# Side-chain edits to a minibinder against HmoB

The starting design was a helical minibinder of 82 residues, modelled against the bacterial heme-degrading monooxygenase HmoB. It had no well-defined position on the target, so none of its contacts could be assigned with confidence. All structures here, and all gains, losses and ties in binding, were computed rather than measured.

Target sequence: MFVVLINFPSIKAGKEAEFEEWFAWSNQQFARFNGFVGRRLLKPVGGGRYAAIVEFESEDNFRAMHGSAEHDEAGERVRPLLQGSPTPQFYEVVVE

Starting binder sequence: LRLSAAEISRKLAELEARLGTEEARAAARAFRARVARSGGKTNRQLTREFEFFLAMLRAAMENRGEDTSAVDEQLDFLLFGA

A model of the two together, with the target as the first chain:
């Protein structure tokens, strides 16, 4: 299991609902890729920034989605909603 | 955004000069060598691989407590042009 933890920058003021809608839409696009397990948006509790947990069966599966036209389109749509660039961290599941 | 192999190679050389540790510089050199051998890939494919490499390098640097600003600038450039 290949896991990506995405830390989002601040969302532009008043665009949070649009950002959440974008995330839900993009999940529908990415769920069609081989090895997709799940992708969840985390809203901060007590202040902070959104994060996402993305799970694929393998790194190669994730790379295929990341290099896709669907990923390109999702990135183009979200860019106007963000105050900066998302930053990922990469993990392998070693205990379930 | 679509960068050619030559453009990516130049950006990697510029990035390497700004990286503060040998671990990070060696990673950039290794990826640059792979770009030089990337026959048959489109500029789109190469650019996506470059972005993914930068994301992985940034994560490793952050885990080691290294300054990620040079890599952050390159990632911002790729997103700005997308």
């Amino acid at each position: 299991m290949f896991v990506v933890l995405i830390n989002f920058p601040s969302i532009k003021a008043g665009k949070e609902a649009e950002f959440e809608e974008w995330f839900a839409w993009s999940n529908q696009q990415f769920a069609r890729f081989n090895g997709f397990v799940g992708r969840r948006l985390l809203k901060p509790v007590g202040g902070g920034r959104y994060a996402a947990i993305v799970e694929f069966e393998s790194e190669d599966n994730f790379r295929a989605m990341h290099g896709s036209a669907e990923h390109d389109e999702a990135g183009e749509r979200v860019r106007p909603l963000l105050q900066g660039s998302p930053t990922p961290q990469f993990y392998e599941v070693v205990v379930e | 955004l679509r960068l050619s192999a030559a453009e990516i190679s130049r950006k990697l050389a510029e990035l390497e000069a700004r990286l503060g540790t040998e671990e990070a510089r060696a990673a950039a050199r290794a990826f640059r060598a792979r770009v030089a051998r990337s026959g048959g890939k489109t500029n789109r494919q190469l650019t996506r691989e470059f972005e993914f490499f930068l994301a992985m390098l940034r994560a490793a640097m952050e885990n080691r407590g290294e300054d990620t600003s040079a890599v952050d600038e390159q990632l911002d450039f790729l997103l700005f042009g997308a």

Each round edited the parent, meaning the best design up to that point, and compared the variant with it.

## Round 1: A28V

With A28V, in the binder's second helix, the design was predicted to bind about as tightly as the parent. Valine added a little hydrophobic bulk, but neither version could be placed reliably on the target, so no contacts could be compared. Ala28 was kept.

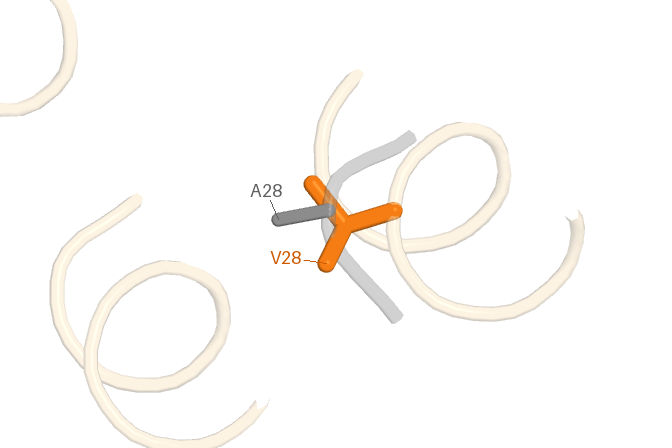
The A28V site, with the old side chain in gray and the new in orange; target residues, blue in close-ups, are too distant to appear here. Throughout, dashed lines are the polar contacts of just the one model drawn; the text goes by what most predictions agree on, which may be fewer bonds.

## Round 2: A59L

A59L, in the binder's third helix, was expected to give a weaker binder. Leucine needs considerably more room than alanine, although with the placement uncertain before and after, the loss could not be traced to a particular clash. The edit was dropped.

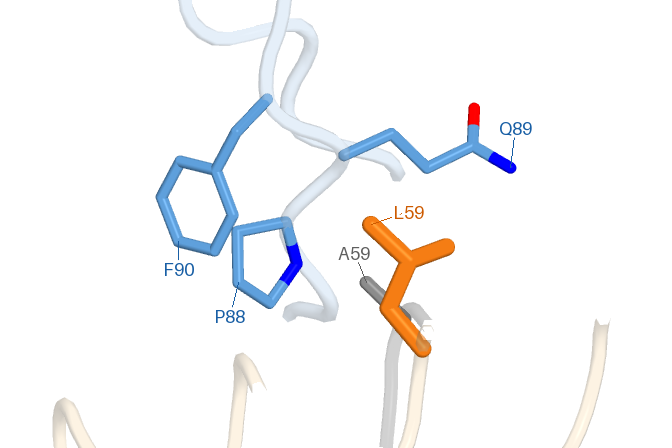
A59L beside target residues Pro88, Gln89 and Phe90.

## Round 3: M56V

The M56V variant was predicted to bind more weakly, and the parent stood. The edit replaced a flexible methionine in the binder's third helix with a shorter residue branched at its beta carbon. Such branching tends to disfavor helices and may have contributed, but there was no dependable interface to inspect.

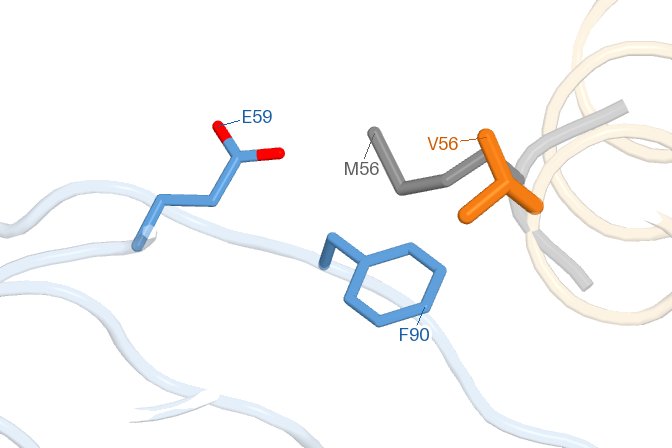
M56V with Glu59 and Phe90 of the target.

## Round 4: E51K

Reversing a charge on the binder's third helix with E51K gave a design expected to bind more weakly. Neither it nor the parent settled into a clear orientation, which left the preference for glutamate unexplained. The binder retained Glu51.

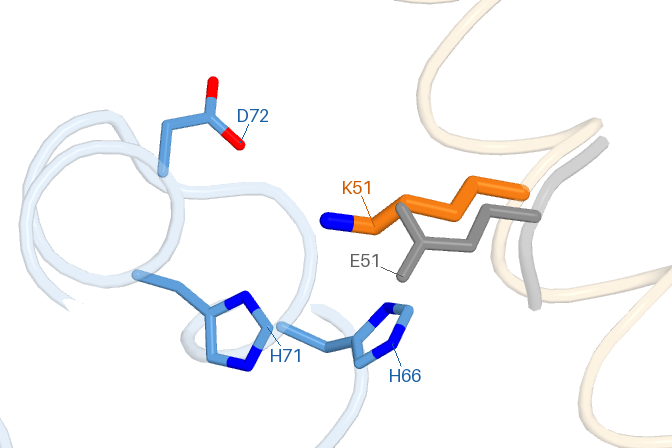
E51K near target residues His66, His71 and Asp72.

## Round 5: M56I

M56I was predicted to weaken binding and was not carried forward. The binder's placement again remained unresolved. Isoleucine is close to methionine in size but shares valine's beta branching, which suggested that shape or helix preference mattered more than volume at this position.

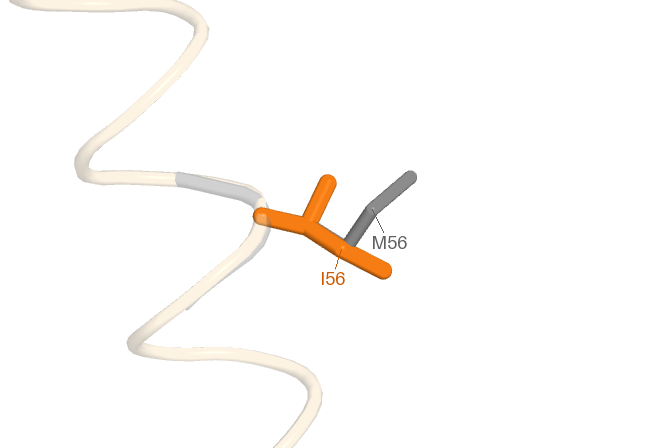
M56I, with the old binder overlaid on the new pose and no target residue near enough to show.

## Round 6: N63T

The design carrying N63T, farther along the binder's third helix, was expected to be a weaker binder. Threonine offers a short, branched hydroxyl side chain in place of an amide, changing both reach and hydrogen bonding. The models were too uncertain to show whether either mattered, and Asn63 stayed.

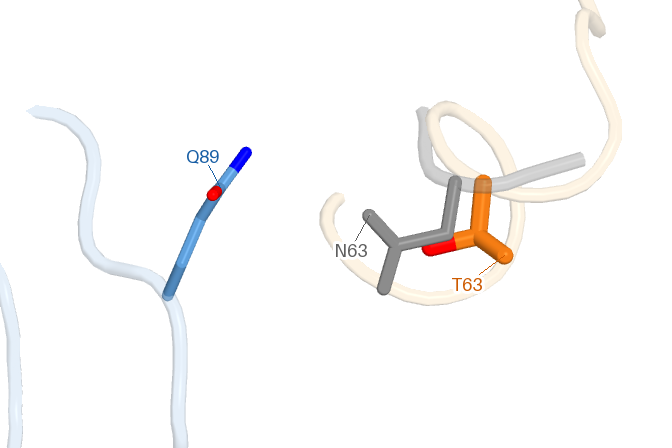
N63T next to the target's Gln89.

## Round 7: R44A

Trimming a side chain early in the binder's third helix with R44A led to weaker predicted binding. The edit removed a positive charge and a long aliphatic stem together. Without a trustworthy arrangement of the two proteins, no lost contact could be identified, and the parent was unchanged.

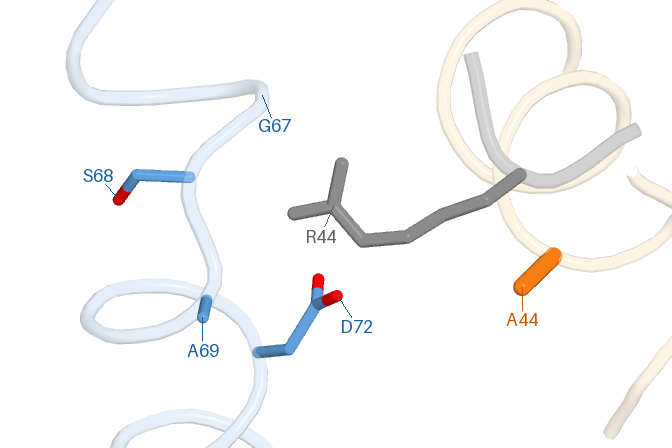
R44A with target residues Gly67, Ser68, Ala69 and Asp72.

## Round 8: A60Y

A60Y produced a variant that was predicted to bind more weakly, so it was set aside. A large aromatic ring can be hard to accommodate where a helix had only a methyl group. Whether that applied here, in the binder's third helix, was unclear because both complexes were poorly defined.

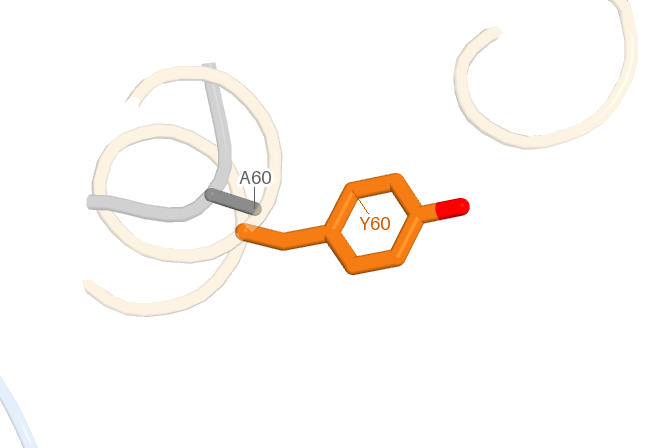
The A60Y site, with no target residue within drawing distance.

## Round 9: A59I

With A59I, the design was expected to be a weaker binder, and Ala59 remained. No reliable contacts were available for either version. Taken with the leucine result, the outcome hinted that this binder position had little use for extra hydrophobic bulk.

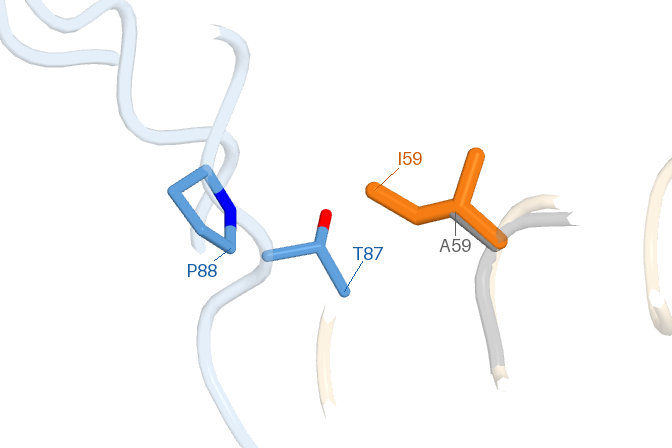
A59I near target Thr87 and Pro88, with the old binder superimposed on the new pose.

## Round 10: R44F

R44F was predicted to make the binder hold the target more tightly. Whereas the parent had no settled position, this variant adopted a defined one, with binder Phe44 resting against target Ser68 and Asp72.

Alanine had also removed the arginine's charge and had fared worse, so charge removal alone was an unlikely explanation. More plausibly, the ring supplied a broad, fairly rigid surface to lay against the target. Polar residues also have carbon atoms and backbone on which a ring can rest. The R44F design became the parent.

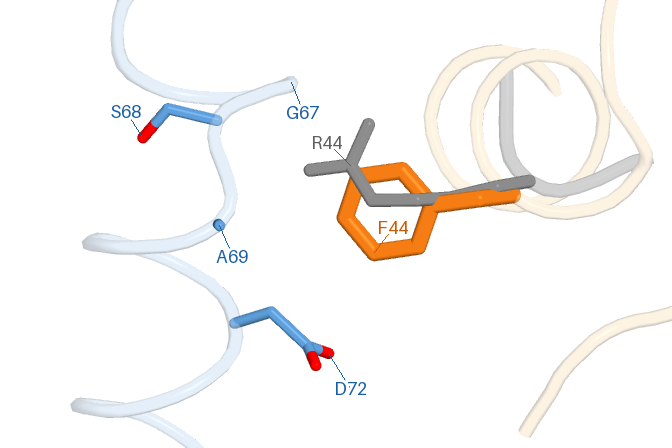
R44F alongside Gly67, Ser68, Ala69 and Asp72 of the target.

## Round 11: A55E

A55E, in the middle of the binder's third helix, was expected to give a much stronger binder. Binder Ala55 had touched target Pro88 and Phe90. Glutamate kept the Pro88 contact, gave up the one with Phe90 and formed a hydrogen bond to target His66.

The residue appeared to suit a site of mixed character: its methylene groups could lie against the proline while its carboxylate reached the histidine, which alanine could not do. The edit was carried forward along with R44F.

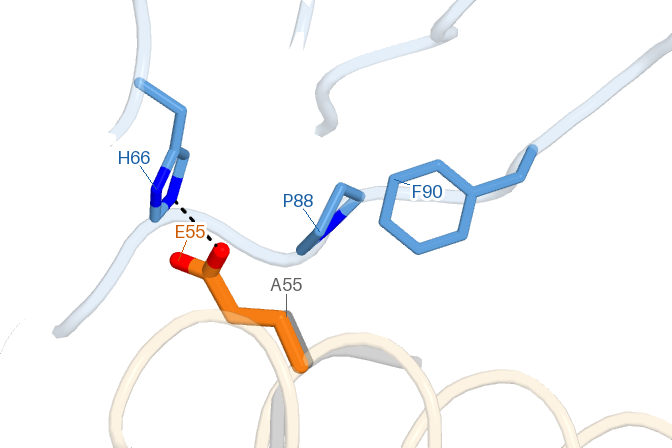
A55E among target residues His66, Pro88 and Phe90.

## Round 12: A59N

The A59N variant was predicted to bind more weakly than its parent. Binder Ala59 had sat against Gln89 and Phe90 on a target strand, and asparagine retained only the Phe90 contact. Binder Glu62 and Asn63 also lost their hydrogen bonds to target Gln89, although binder Glu55 gained contact with target Phe90.

A likely reading was that alanine let the helix approach the strand closely enough for its neighbors to bond. That also fitted the earlier leucine and isoleucine results. The edit was discarded.

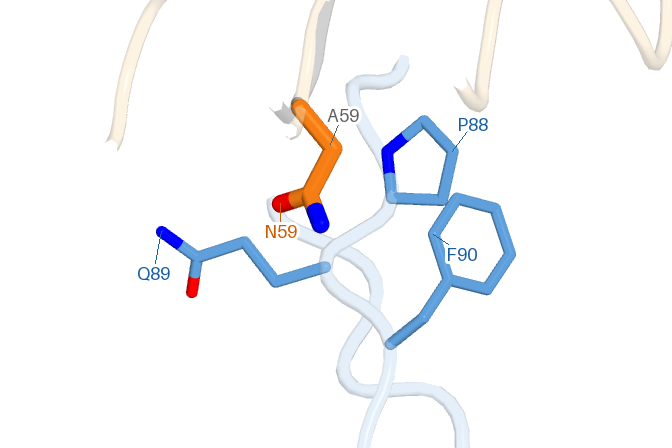
A59N facing the target's Pro88, Gln89 and Phe90.

## Round 13: A59P

Introducing proline with A59P was expected to make a far weaker binder. Like asparagine, it touched target Phe90 but not Gln89, and the hydrogen bonds from binder Glu62 and Asn63 to that glutamine disappeared. Farther away, binder Phe44 lost a contact it had made with target Ala69 in the parent.

Proline lacks the backbone amide hydrogen that a regular helix requires. It may therefore have distorted the third helix, which would account for changes so far apart. The parent kept Ala59.

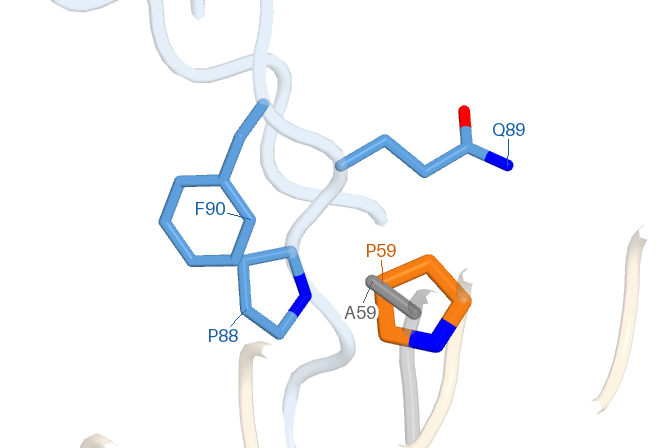
A59P with target strand residues Pro88, Gln89 and Phe90.

## Round 14: L79F

L79F, in the binder's fourth helix, gave a design predicted to bind more tightly. Binder Leu79 had made a backbone hydrogen bond with target Arg79 and leaned on target Ser85. Phenylalanine preserved these interactions and extended the packing to target Arg79, Leu82 and Pro86.

The larger ring seemed to fill the space between a target helix and the following loop more completely, meeting nonpolar surface that leucine had left uncovered. L79F joined R44F+A55E in the parent.

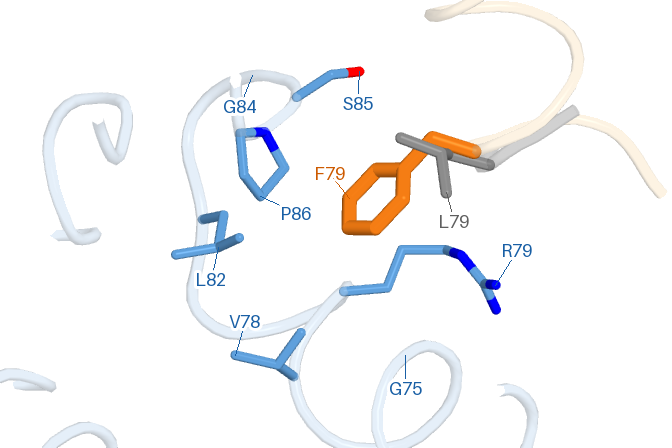
L79F with target residues including Val78, Arg79, Leu82, Ser85 and Pro86.

## Round 15: E55F

With E55F, the design was predicted to bind much more weakly. The ring lay against target Pro88 and Phe90 but could not reproduce glutamate's hydrogen bond to target His66. Binder Glu51 bonded to that histidine instead, and binder Phe79 picked up target Val78, while binder Ala59 lost touch with target Gln89.

The added contacts evidently did not compensate. Since both a small and a large nonpolar residue ranked well below glutamate, a polar link to the histidine from this particular position was probably what counted. Glu55 was retained.

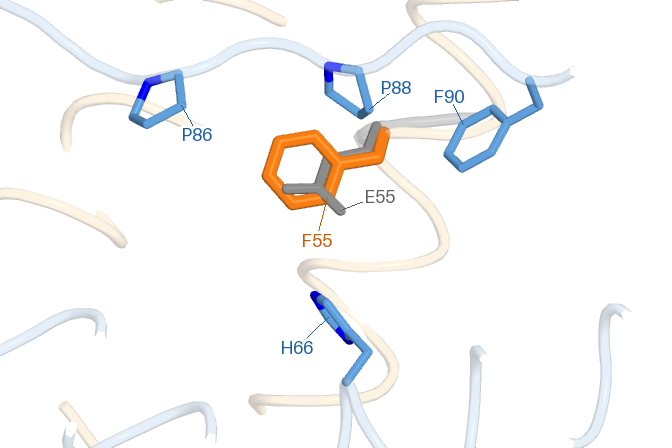
E55F amid the target's His66, Pro86, Pro88 and Phe90.

## Round 16: A82R

A82R left predicted binding essentially unchanged. This residue sat in the loop at the binder's C terminus, where neither alanine nor arginine made lasting contact with the target. The added charge presumably had no partner to engage, and the parent stayed as it was.

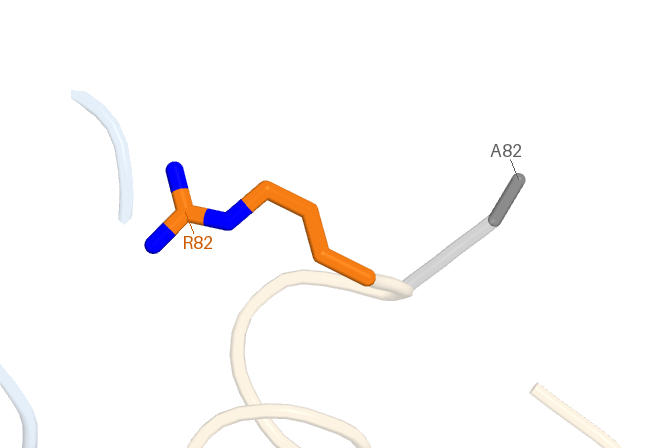
A82R, with the old binder aligned to the new pose and no target residue close enough to include.

## Round 17: R48K

The R48K variant, edited in the binder's third helix, was expected to be a stronger binder. Arg48 had rested on target Gly67 and formed a salt bridge with target Asp72. Lysine kept the Gly67 contact but exchanged the salt bridge for hydrogen bonds to target His71 and the backbone of target His66.

Both residues are positive, so the gain probably came from geometry, with lysine's compact amino group fitting among these partners better than arginine's broad guanidinium. A salt bridge is not automatically the best use of a charged side chain. R48K was added to the parent.

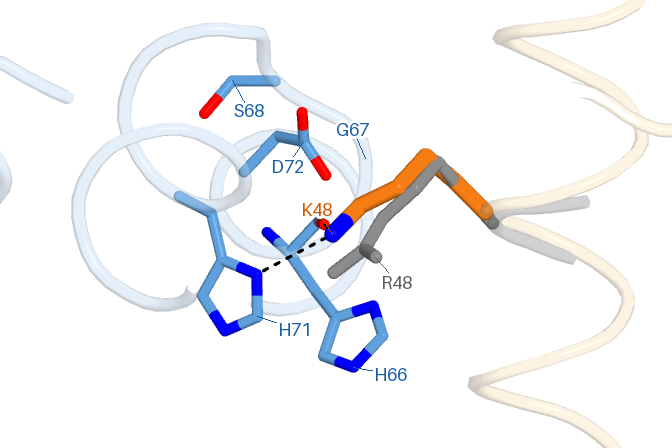
R48K with target residues His66, Gly67, Ser68, His71 and Asp72.

## Round 18: M56K

M56K was predicted to bind about as well as the parent and was not adopted. Binder Met56 had lain against target Phe90, and lysine maintained that contact. It also formed a salt bridge with target Glu59, but brought its charge close to the positive target Arg63, so attraction and repulsion may have cancelled.

Lysine and methionine are both long and unbranched. That could explain why lysine was tolerated where valine and isoleucine were not, although those edits had been made on the starting design.

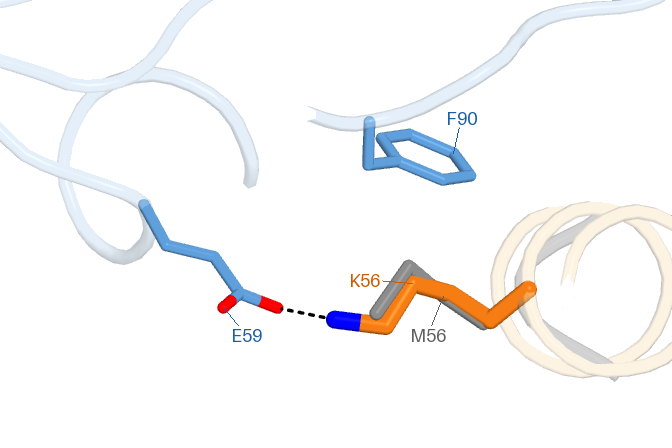
M56K beside target Glu59 and Phe90.

## The final design: R44F+R48K+A55E+L79F

The best design of the series carried R44F+R48K+A55E+L79F. It was predicted to bind far more tightly than the starting design, and its interface was modelled with confidence.

Final binder sequence: LRLSAAEISRKLAELEARLGTEEARAAARAFRARVARSGGKTNFQLTKEFEFFLEMLRAAMENRGEDTSAVDEQLDFLFFGA

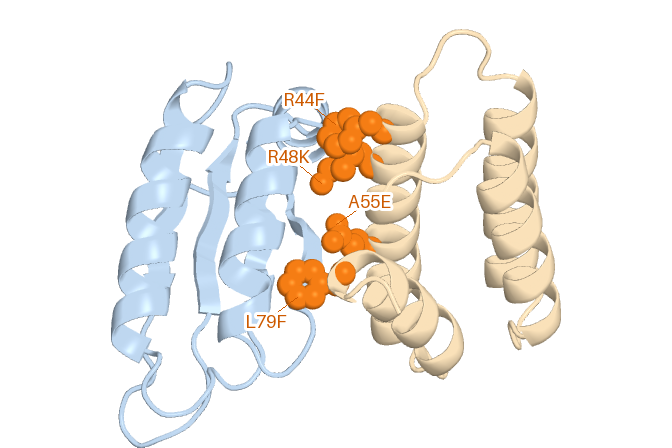
The whole final complex, with the target in pale blue, the binder in pale orange and the side chains that differ from the start as orange spheres.

## What HmoB wants from a binder

The predictions favored a binder whose third helix bridged the target's helical region around His66 and its strand from Thr87 to Phe90. Target His66 was central. Binder Glu55 hydrogen-bonded to it, binder Lys48 engaged its backbone and the nearby target His71, and binder Glu51 and Phe52 lay against it. Glutamate was strongly preferred at position 55, and lysine outranked arginine at 48. Binder Phe52 also met target Phe62, Arg63 and Phe90, though it was never varied.

Aromatic side chains were favored at binder positions 44 and 79. Phe44 covered target Ser68, Ala69 and Asp72, while Phe79 nestled among target Val78, Arg79, Leu82, Ser85 and Pro86. The unedited binder residues Asp76 and Phe80 added to the latter patch, the first bonding to target Ser85 and the second touching target Arg79 and Gly84.

Along the strand, where binder Arg58 rested on target Thr87, the models preferred a long, unbranched residue at binder position 56 against target Phe90. They also favored alanine at 59, with binder Glu62 and Asn63 placed to hydrogen-bond to target Gln89.

On the binder, the predictions argued most strongly against proline at 59 and a nonpolar residue at 55, and also against larger side chains at 59. Beta branching at 56, alanine at 44, lysine at 51, tyrosine at 60 and threonine at 63 were disfavored too, though only tested in a design whose position on the target was uncertain.